Scientist: The target is an ABM domain-containing protein from Gammaproteobacteria: MSYQLLVEFNVKPEKLADFVEIMQGAKSAIAGAAGCNGVQVLVSEDQPNKIVLSEHWATKEQHEDYAEAMRASGAMDKMAEFLQELPVSETFLIR

The starting binder is a nanobody: EVQLVESGGGVVQPGGSLRLSCVASRIISLFSDMAWYRQTPGNQRDWLATINPIGRTTYADSVKGRFTVSRDNAKNTVYLQMNSLRPEDTALYYCRDETHDYWGQGTLVTVSS

This is the structural model for those sequences.
Amino acid sequence: MSYQLLVEFNVKPEKLADFVEIMQGAKSAIAGAAGCNGVQVLVSEDQPNKIVLSEHWATKEQHEDYAEAMRASGAMDKMAEFLQELPVSETFLIR
Amino acid sequence: EVQLVESGGGVVQPGGSLRLSCVASRIISLFSDMAWYRQTPGNQRDWLATINPIGRTTYADSVKGRFTVSRDNAKNTVYLQMNSLRPEDTALYYCRDETHDYWGQGTLVTVSS
Repeated sequence: MSYQLLVEFNVKPEKLADFVEIMQGAKSAIAGAAGCNGVQVLVSEDQPNKIVLSEHWATKEQHEDYAEAMRASGAMDKMAEFLQELPVSETFLIR
Repeated sequence: EVQLVESGGGVVQPGGSLRLSCVASRIISLFSDMAWYRQTPGNQRDWLATINPIGRTTYADSVKGRFTVSRDNAKNTVYLQMNSLRPEDTALYYCRDETHDYWGQGTLVTVSS
């Protein structure tokens, strides 16, 4: 079953340029992960510090495996320095 | 601004070992594919190994089994452990952020009796 995830980031204004570069890396890493069928970085036109990472996975398990590996790497702890609040995520079914 | 700094090069006898370090100055490299290359005089830079943000690695056939790439994300550092060194491993070794296309200045490794 196809699995769509949107992760919303509220980025500190002074960190925005660096965070966009982090998202280039995240996009590349996710695109190469087992089960990823697509990934996009979206920037809100009305709220420039609001960035959404859109991820399309073949299965929920494949996304969960990648997410756990990324958390275990320790890189996500460093990402918190860029954010005003914890990321907000929501999952969707594709019709 | 200096993005990547390699260290740990030096002179070693054949069969010896060295560990190279690459310290990234910006946190963005934690989310990058990081790689090691080497260059001998008169030749292009040769890819040796790549490690992605979650620690998955790939190696060139010429070094597989002898070299190991690793990363310590707490230190924003990538390592290249080189074992069973041979005279033909003598080269200038470069670290590269593959995702953002930044190169270090290189560290020299000389393998000589």

How does it sit?

Colleague: Every pose and outcome here reflects a structure prediction model's judgment, with nothing measured at the bench. Numbering runs sequentially along each chain, without an antibody scheme.

The nanobody lies across target helices. In its CDR1 loop, Arg26 forms salt bridges with target Asp18 and Glu21, while Ile27, Ile28, Leu30 and Phe31 cover a surface including target Ile22, Lys78, Met79 and Phe82. In CDR2, Pro53 meets target Ala29, and Ile54 meets target Tyr66, Ala69 and Met70. Framework Asn73 and CDR3's His100 hydrogen-bond to the target backbone at Ser73 and Glu21, respectively.

Scientist: What happens with glutamine in place of the binder's Leu30?

Colleague: That mutant ranks far worse, so the starting design remains the parent, our best so far. Leucine rests against target Lys78, whereas the mutant has no reliable placement. A polar amide may be a poor partner for the hydrocarbon stretch of lysine.

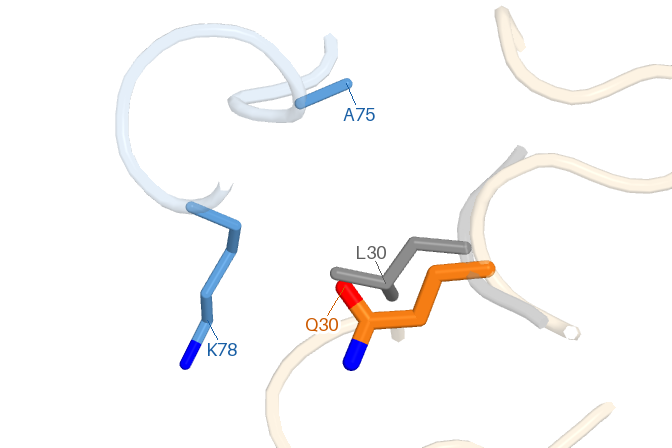
Glutamine in place of Leu30 near target Ala75 and Lys78, with the old side chain gray, the new orange and target residues blue. Throughout, dashed lines are the polar contacts of just the one model drawn; the text goes by what most predictions agree on, which may be fewer bonds.

Scientist: And valine in place of Ile28?

Colleague: It is predicted to bind more tightly and becomes the parent. Valine, one carbon smaller, keeps target Asp18 and Glu21 but loses Ile22. Meanwhile, binder Pro53 reaches target Met70, and binder Tyr102 hydrogen-bonds to target Glu21. The benefit may come from how the other loops settle.

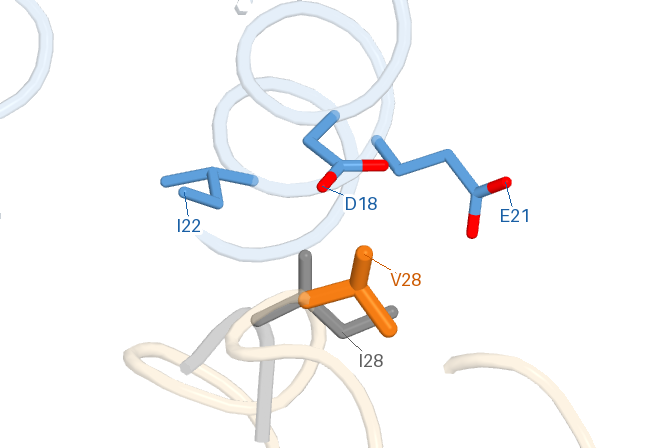
Valine in place of Ile28, beside target Asp18, Glu21 and Ile22.

Scientist: How about valine in place of Ile27, tryptophan in place of Phe31 and valine in place of CDR3's Thr99?

Colleague: Together they rank better, and all three carry forward. Val27 keeps target Lys78 and Phe82. The larger ring of Trp31 retains target Ile22, Gly25, Met70, Ala75 and Met79, trading Ala26 for Lys78. Val99 settles against target Gln24 and Gly25, which threonine only grazes. Fuller nonpolar coverage could explain the gain, though no single swap can claim it.

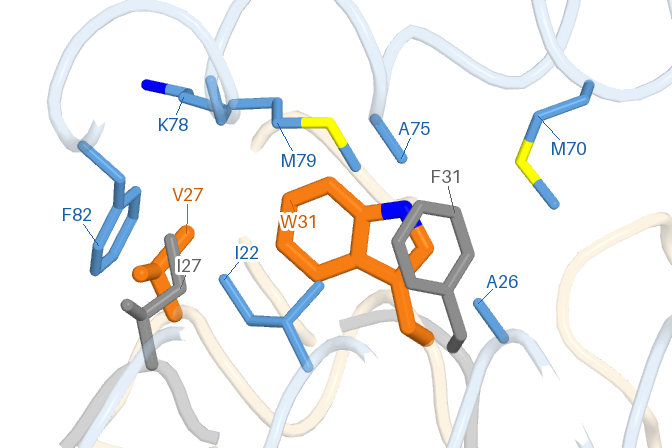
Tryptophan in place of Phe31 and valine in place of Ile27, near target Ile22, Met79 and Phe82.

Scientist: Suppose we have aspartate in place of Leu30, arginine in place of Asp33 and valine in place of Ile54?

Colleague: That is expected to be a weaker binder, so the parent stays. Leu30 contacts target Ala75 and Lys78, but aspartate merely brushes Ala75. In CDR1, Arg33 turns a glancing contact with target Ser28 into a hydrogen bond, while Val54 keeps isoleucine's partners. Losing leucine's packing may outweigh the new bond.

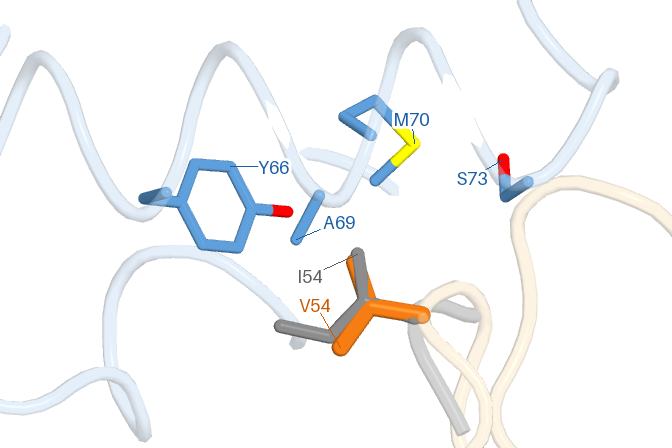
Valine in place of Ile54, with target Tyr66, Ala69 and Met70.

Scientist: What does lysine in place of Arg26 do?

Colleague: It is superior by the score and becomes the parent. Lysine keeps the salt bridge to target Asp18 but drops the one to Glu21. Binder His100 gains a hydrogen bond to target Gln24, Pro53 regains target Met70, and Val27 loses target Lys78. Perhaps the slimmer cation satisfies Asp18 while letting other loops fit better.

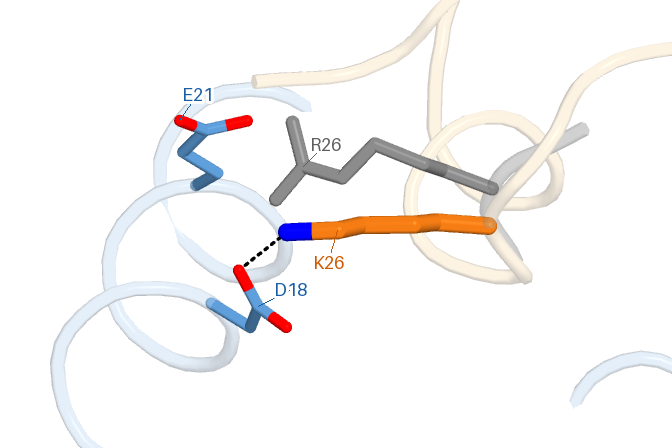
Lysine in place of Arg26, beside target Asp18 and Glu21.

Scientist: And going back to isoleucine in place of Val28?

Colleague: The ranking is essentially unchanged, and valine stays. Both touch target Asp18, Glu21 and Ile22 here, so valine's earlier advantage seems to depend on the surrounding sequence.

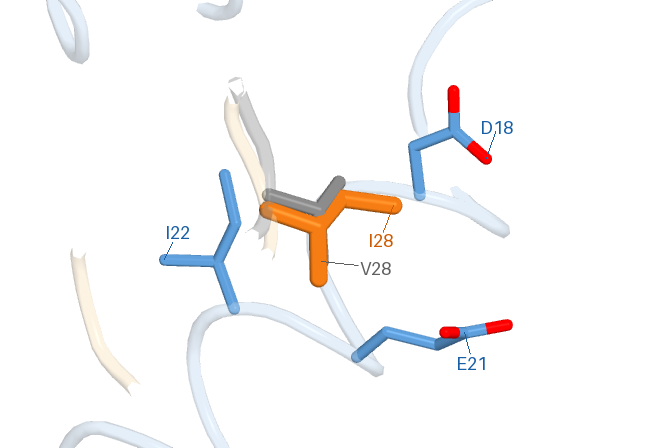
Isoleucine in place of Val28, with target Asp18, Glu21 and Ile22.

Scientist: What about valine in place of Leu30, glutamate in place of Ile54 and lysine in place of CDR3's Tyr102?

Colleague: This mutant is predicted to bind far more weakly than the parent. Val30 keeps target Ala75 but loses Lys78, and Lys102 has no stable partner where tyrosine bonds to target Glu21. Glu54 retains target Tyr66, Ala69 and Met70, but brings charge to a largely nonpolar patch. Any of these could cost more than the polar contacts gained elsewhere repay.

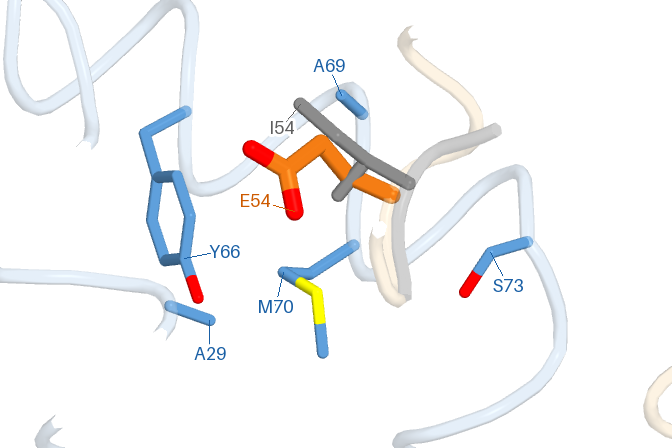
Glutamate in place of Ile54, near target Tyr66, Ala69 and Met70.

Scientist: How does glutamine in place of His100 fare?

Colleague: It ranks far worse. Glutamine still touches target Glu21 and bonds to Gln24, but lacks histidine's hydrogen bond to the Glu21 backbone. Binder Tyr102 also loses its bond to that glutamate, although Lys26 gains a salt bridge there. The rigid ring may position its donor in a way a flexible amide cannot.

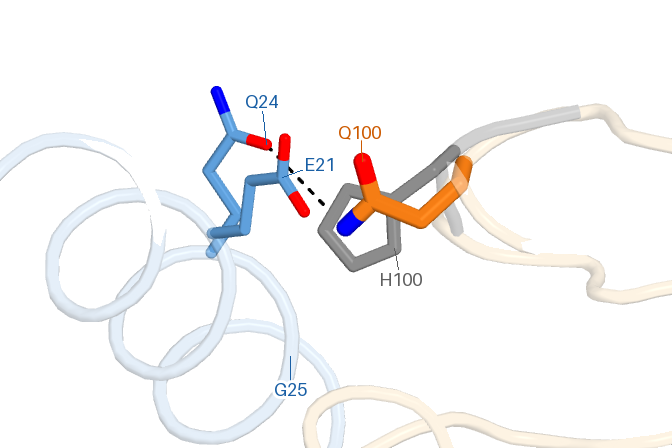
Glutamine in place of His100, beside target Glu21, Gln24 and Gly25.

Scientist: And tyrosine in place of Lys26?

Colleague: A much weaker binder is expected. The parent's lysine pairs with target Asp18, while the mutant's placement is uncertain. Both arginine and lysine form salt bridges here, which suggests this acidic spot prefers a positive charge to a neutral ring.

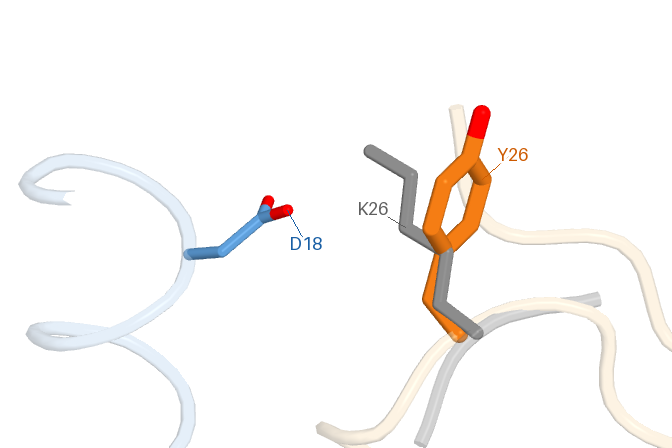
Tyrosine in place of Lys26, overlaid on the parent's pose near target Asp18.

Scientist: Take histidine in place of Val28, glutamine in place of Leu30 and glycine in place of His100. What follows?

Colleague: The mutant is far inferior by the score, with no dependable pose. Two nonpolar CDR1 side chains, facing target Ile22 and Lys78 in the parent, turn polar, and glycine removes the ring that bonds to target Glu21 and Gln24. Gln30 alone hurts the starting design, but its share here is unknown.

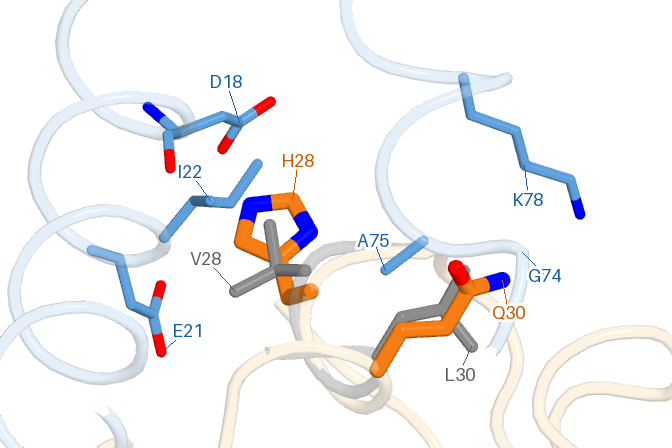
Histidine in place of Val28 and glutamine in place of Leu30, near target Glu21, Ile22 and Lys78.

Scientist: What of phenylalanine in place of Ile54?

Colleague: It ranks worse than the parent. The ring keeps target Tyr66, Ala69 and Met70 and adds Ala29, while binder Pro53 loses target Met70. A flat ring may fit this patch less well than a branched chain, despite reaching farther.

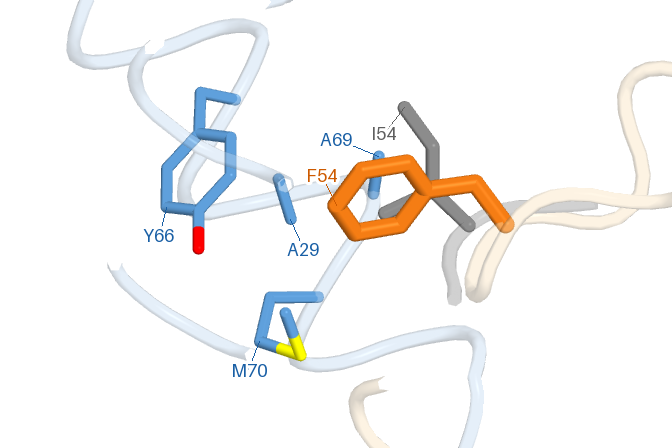
Phenylalanine in place of Ile54, with target Ala29, Tyr66, Ala69 and Met70.

Scientist: And asparagine in place of His100?

Colleague: Predicted binding is far weaker. Asparagine stays against target Glu21 but bonds to neither its backbone nor Gln24. Both amide replacements miss that backbone bond, strengthening the inference that it matters.

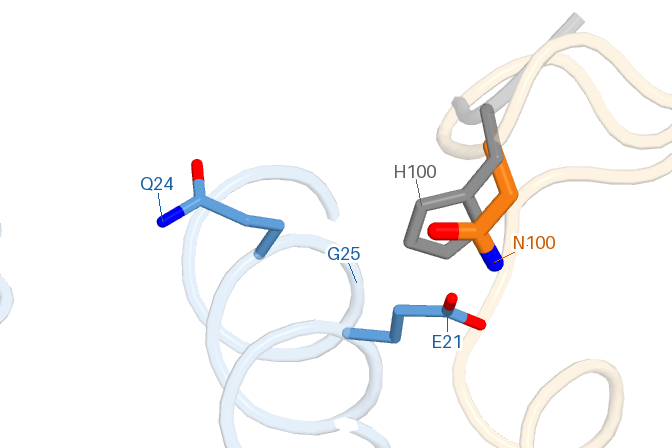
Asparagine in place of His100, near target Glu21, Gln24 and Gly25.

Scientist: What comes of isoleucine in place of Pro53?

Colleague: By the score, it is inferior. Proline touches target Ala29 and Met70; isoleucine keeps Met70 but shifts to Ser73 and Ala75. Binder Asp33 gains a hydrogen bond, yet Lys26, His100 and Tyr102 lose their links to target Asp18, Gln24 and Glu21, respectively. Proline's compact, rigid ring may help seat the whole nanobody.

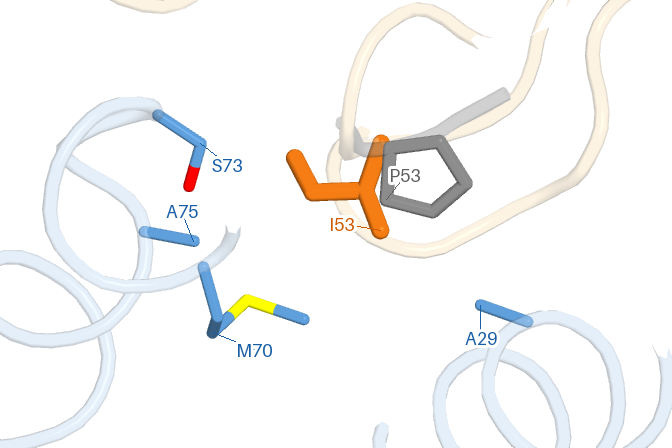
Isoleucine in place of Pro53, among target Ala29, Met70, Ser73 and Ala75.

Scientist: How about proline in place of Val28, tyrosine in place of Val99 and tryptophan in place of Tyr102?

Colleague: That combination ranks far worse and cannot be placed with confidence. Proline could distort CDR1 beside target Asp18 and Ile22, while the bigger CDR3 rings could crowd target Glu21, Gln24 and Gly25. Both ideas remain conjecture.

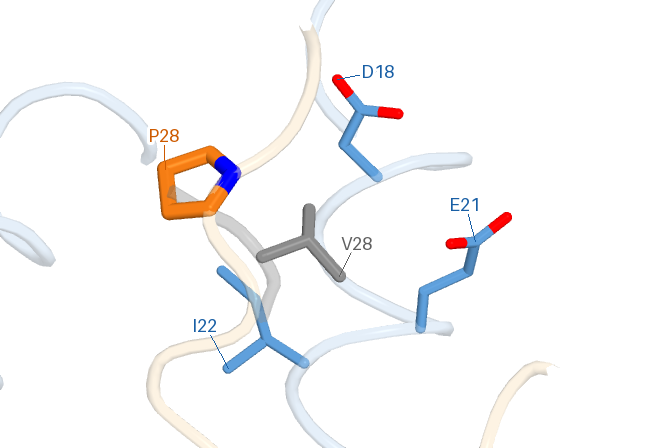
Proline in place of Val28, overlaid on the parent's pose beside target Asp18, Glu21 and Ile22.

Scientist: And asparagine in place of Val28, tyrosine in place of Trp31 and tryptophan in place of Ile54?

Colleague: This is expected to be a far weaker binder, and its contacts are unresolved. The CDR1 swaps put polar groups where the parent covers target Ile22 and Met79, and Trp54 adds bulk by target Tyr66. Their effects cannot be separated.

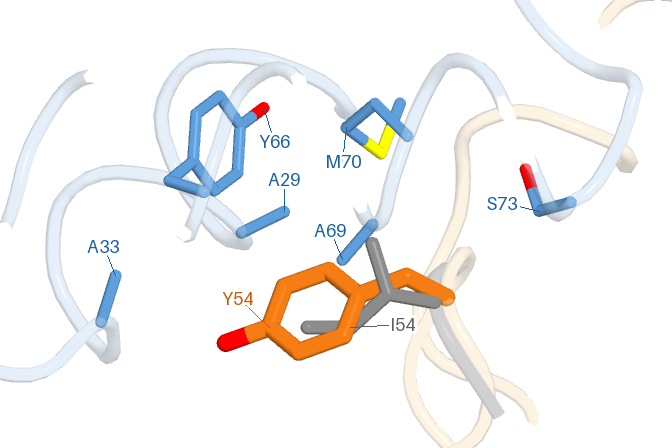
Tyrosine in place of Ile54, near target Tyr66, Ala69 and Met70.

Scientist: What about tryptophan in place of Ile54 alone?

Colleague: It is predicted to bind more weakly. Like phenylalanine, it adds target Ala29 to isoleucine's partners. No contact is lost to explain the decline, though a poorer shape match is plausible.

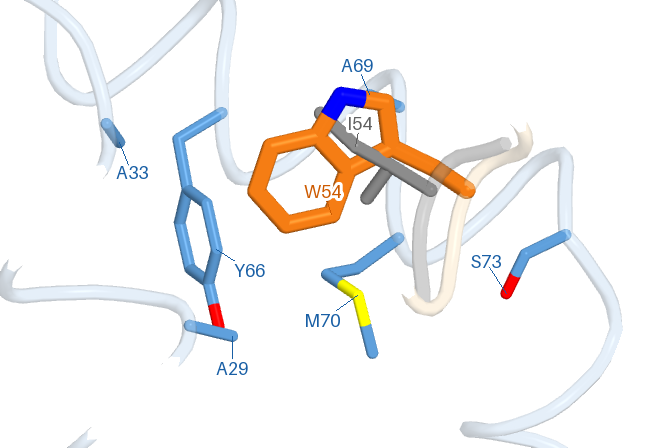
Tryptophan in place of Ile54, beside target Ala29, Tyr66 and Met70.

Scientist: Compared with the parent, how does threonine in place of Val28, with glutamine in place of Leu30 and tyrosine in place of Ile54, fare?

Colleague: It ranks far worse. Thr28 adds a hydrogen bond to target Glu21 and Tyr54 keeps isoleucine's partners, but Gln30 loses target Ala75, Trp31 loses target Met70, and Asn73 loses its bond to target Ser73. As in the Asn28, Tyr31 and Trp54 mutant, a more polar CDR1 and a bulkier CDR2 may fit poorly.

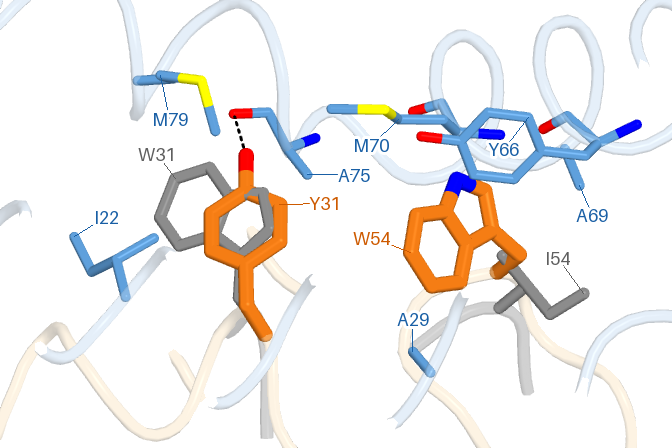
Tyrosine in place of Trp31 and tryptophan in place of Ile54, near target Ile22, Tyr66 and Met79.

Scientist: And lysine in place of Pro53, phenylalanine in place of Ile54 and leucine in place of Tyr102?

Colleague: The result is far inferior by the score, without a trustworthy pose. Lysine brings charge where proline meets nonpolar target Ala29 and Met70, Phe54 is unfavorable alone, and leucine's side chain cannot hydrogen-bond to target Glu21. All may contribute.

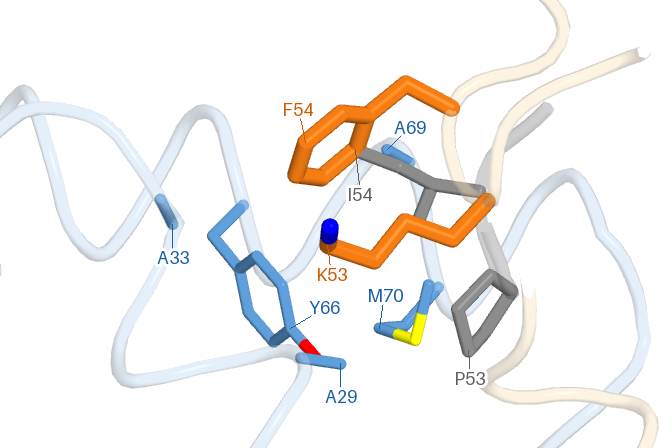
Phenylalanine in place of Ile54 and lysine in place of Pro53, near target Ala29, Tyr66 and Met70.

Scientist: What happens with asparagine in place of Trp31, leucine in place of Pro53 and arginine in place of Ile54?

Colleague: Much weaker binding is predicted, and no clear arrangement emerges. All three parent residues touch target Met70, so removing the large ring, loosening the loop and adding charge probably disrupts that nonpolar cluster.

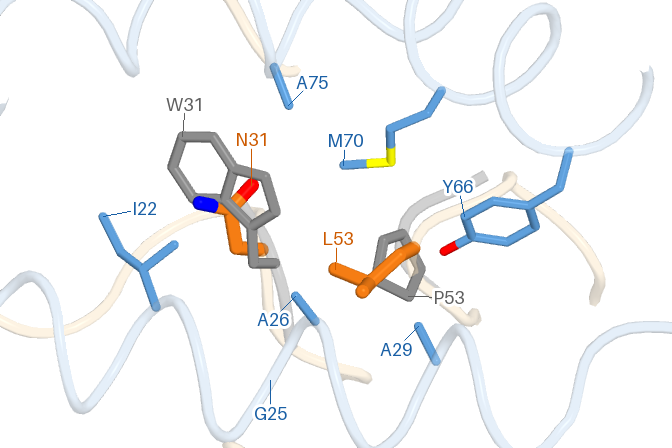
Asparagine in place of Trp31 and leucine in place of Pro53, overlaid on the parent's pose near target Ile22, Ala29 and Met70.

Scientist: Which design is best overall?

Colleague: The parent carrying Lys26, Val27, Val28, Trp31 and Val99 ranks far better than the start and has a confidently predicted interface: EVQLVESGGGVVQPGGSLRLSCVASKVVSLWSDMAWYRQTPGNQRDWLATINPIGRTTYADSVKGRFTVSRDNAKNTVYLQMNSLRPEDTALYYCRDEVHDYWGQGTLVTVSS

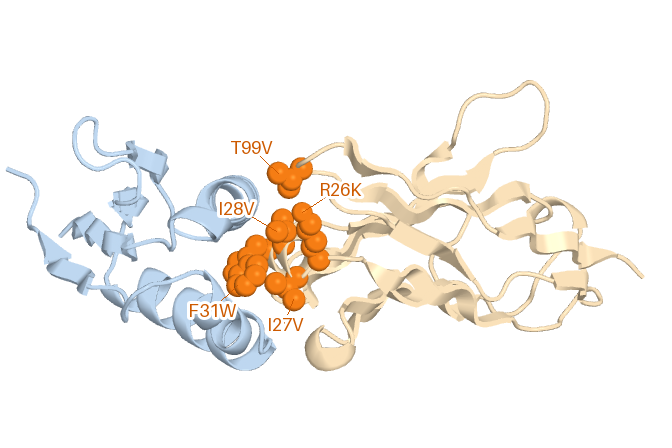
The final complex, target pale blue and binder pale orange, with side chains changed from the start as orange spheres.

Scientist: So what does this target want from a binder?

Colleague: The predictions favor a nonpolar center: a large aromatic at binder position 31 against target Ile22, Met70 and Met79, leucine at 30 against target Ala75 and Lys78, and compact branched residues at 27, 28 and 99. The swaps at 27, 31 and 99 are supported only as a group. In CDR2, proline at 53 and isoleucine at 54 are preferred.

Around that center, they favor lysine at 26 for target Asp18, histidine at 100 for target Gln24 and the Glu21 backbone, and, less certainly, tyrosine at 102 for Glu21. They disfavor polar residues at 30, aromatics at 54, amides at 100 and a neutral ring at 26, even where a mutant picks up extra contacts.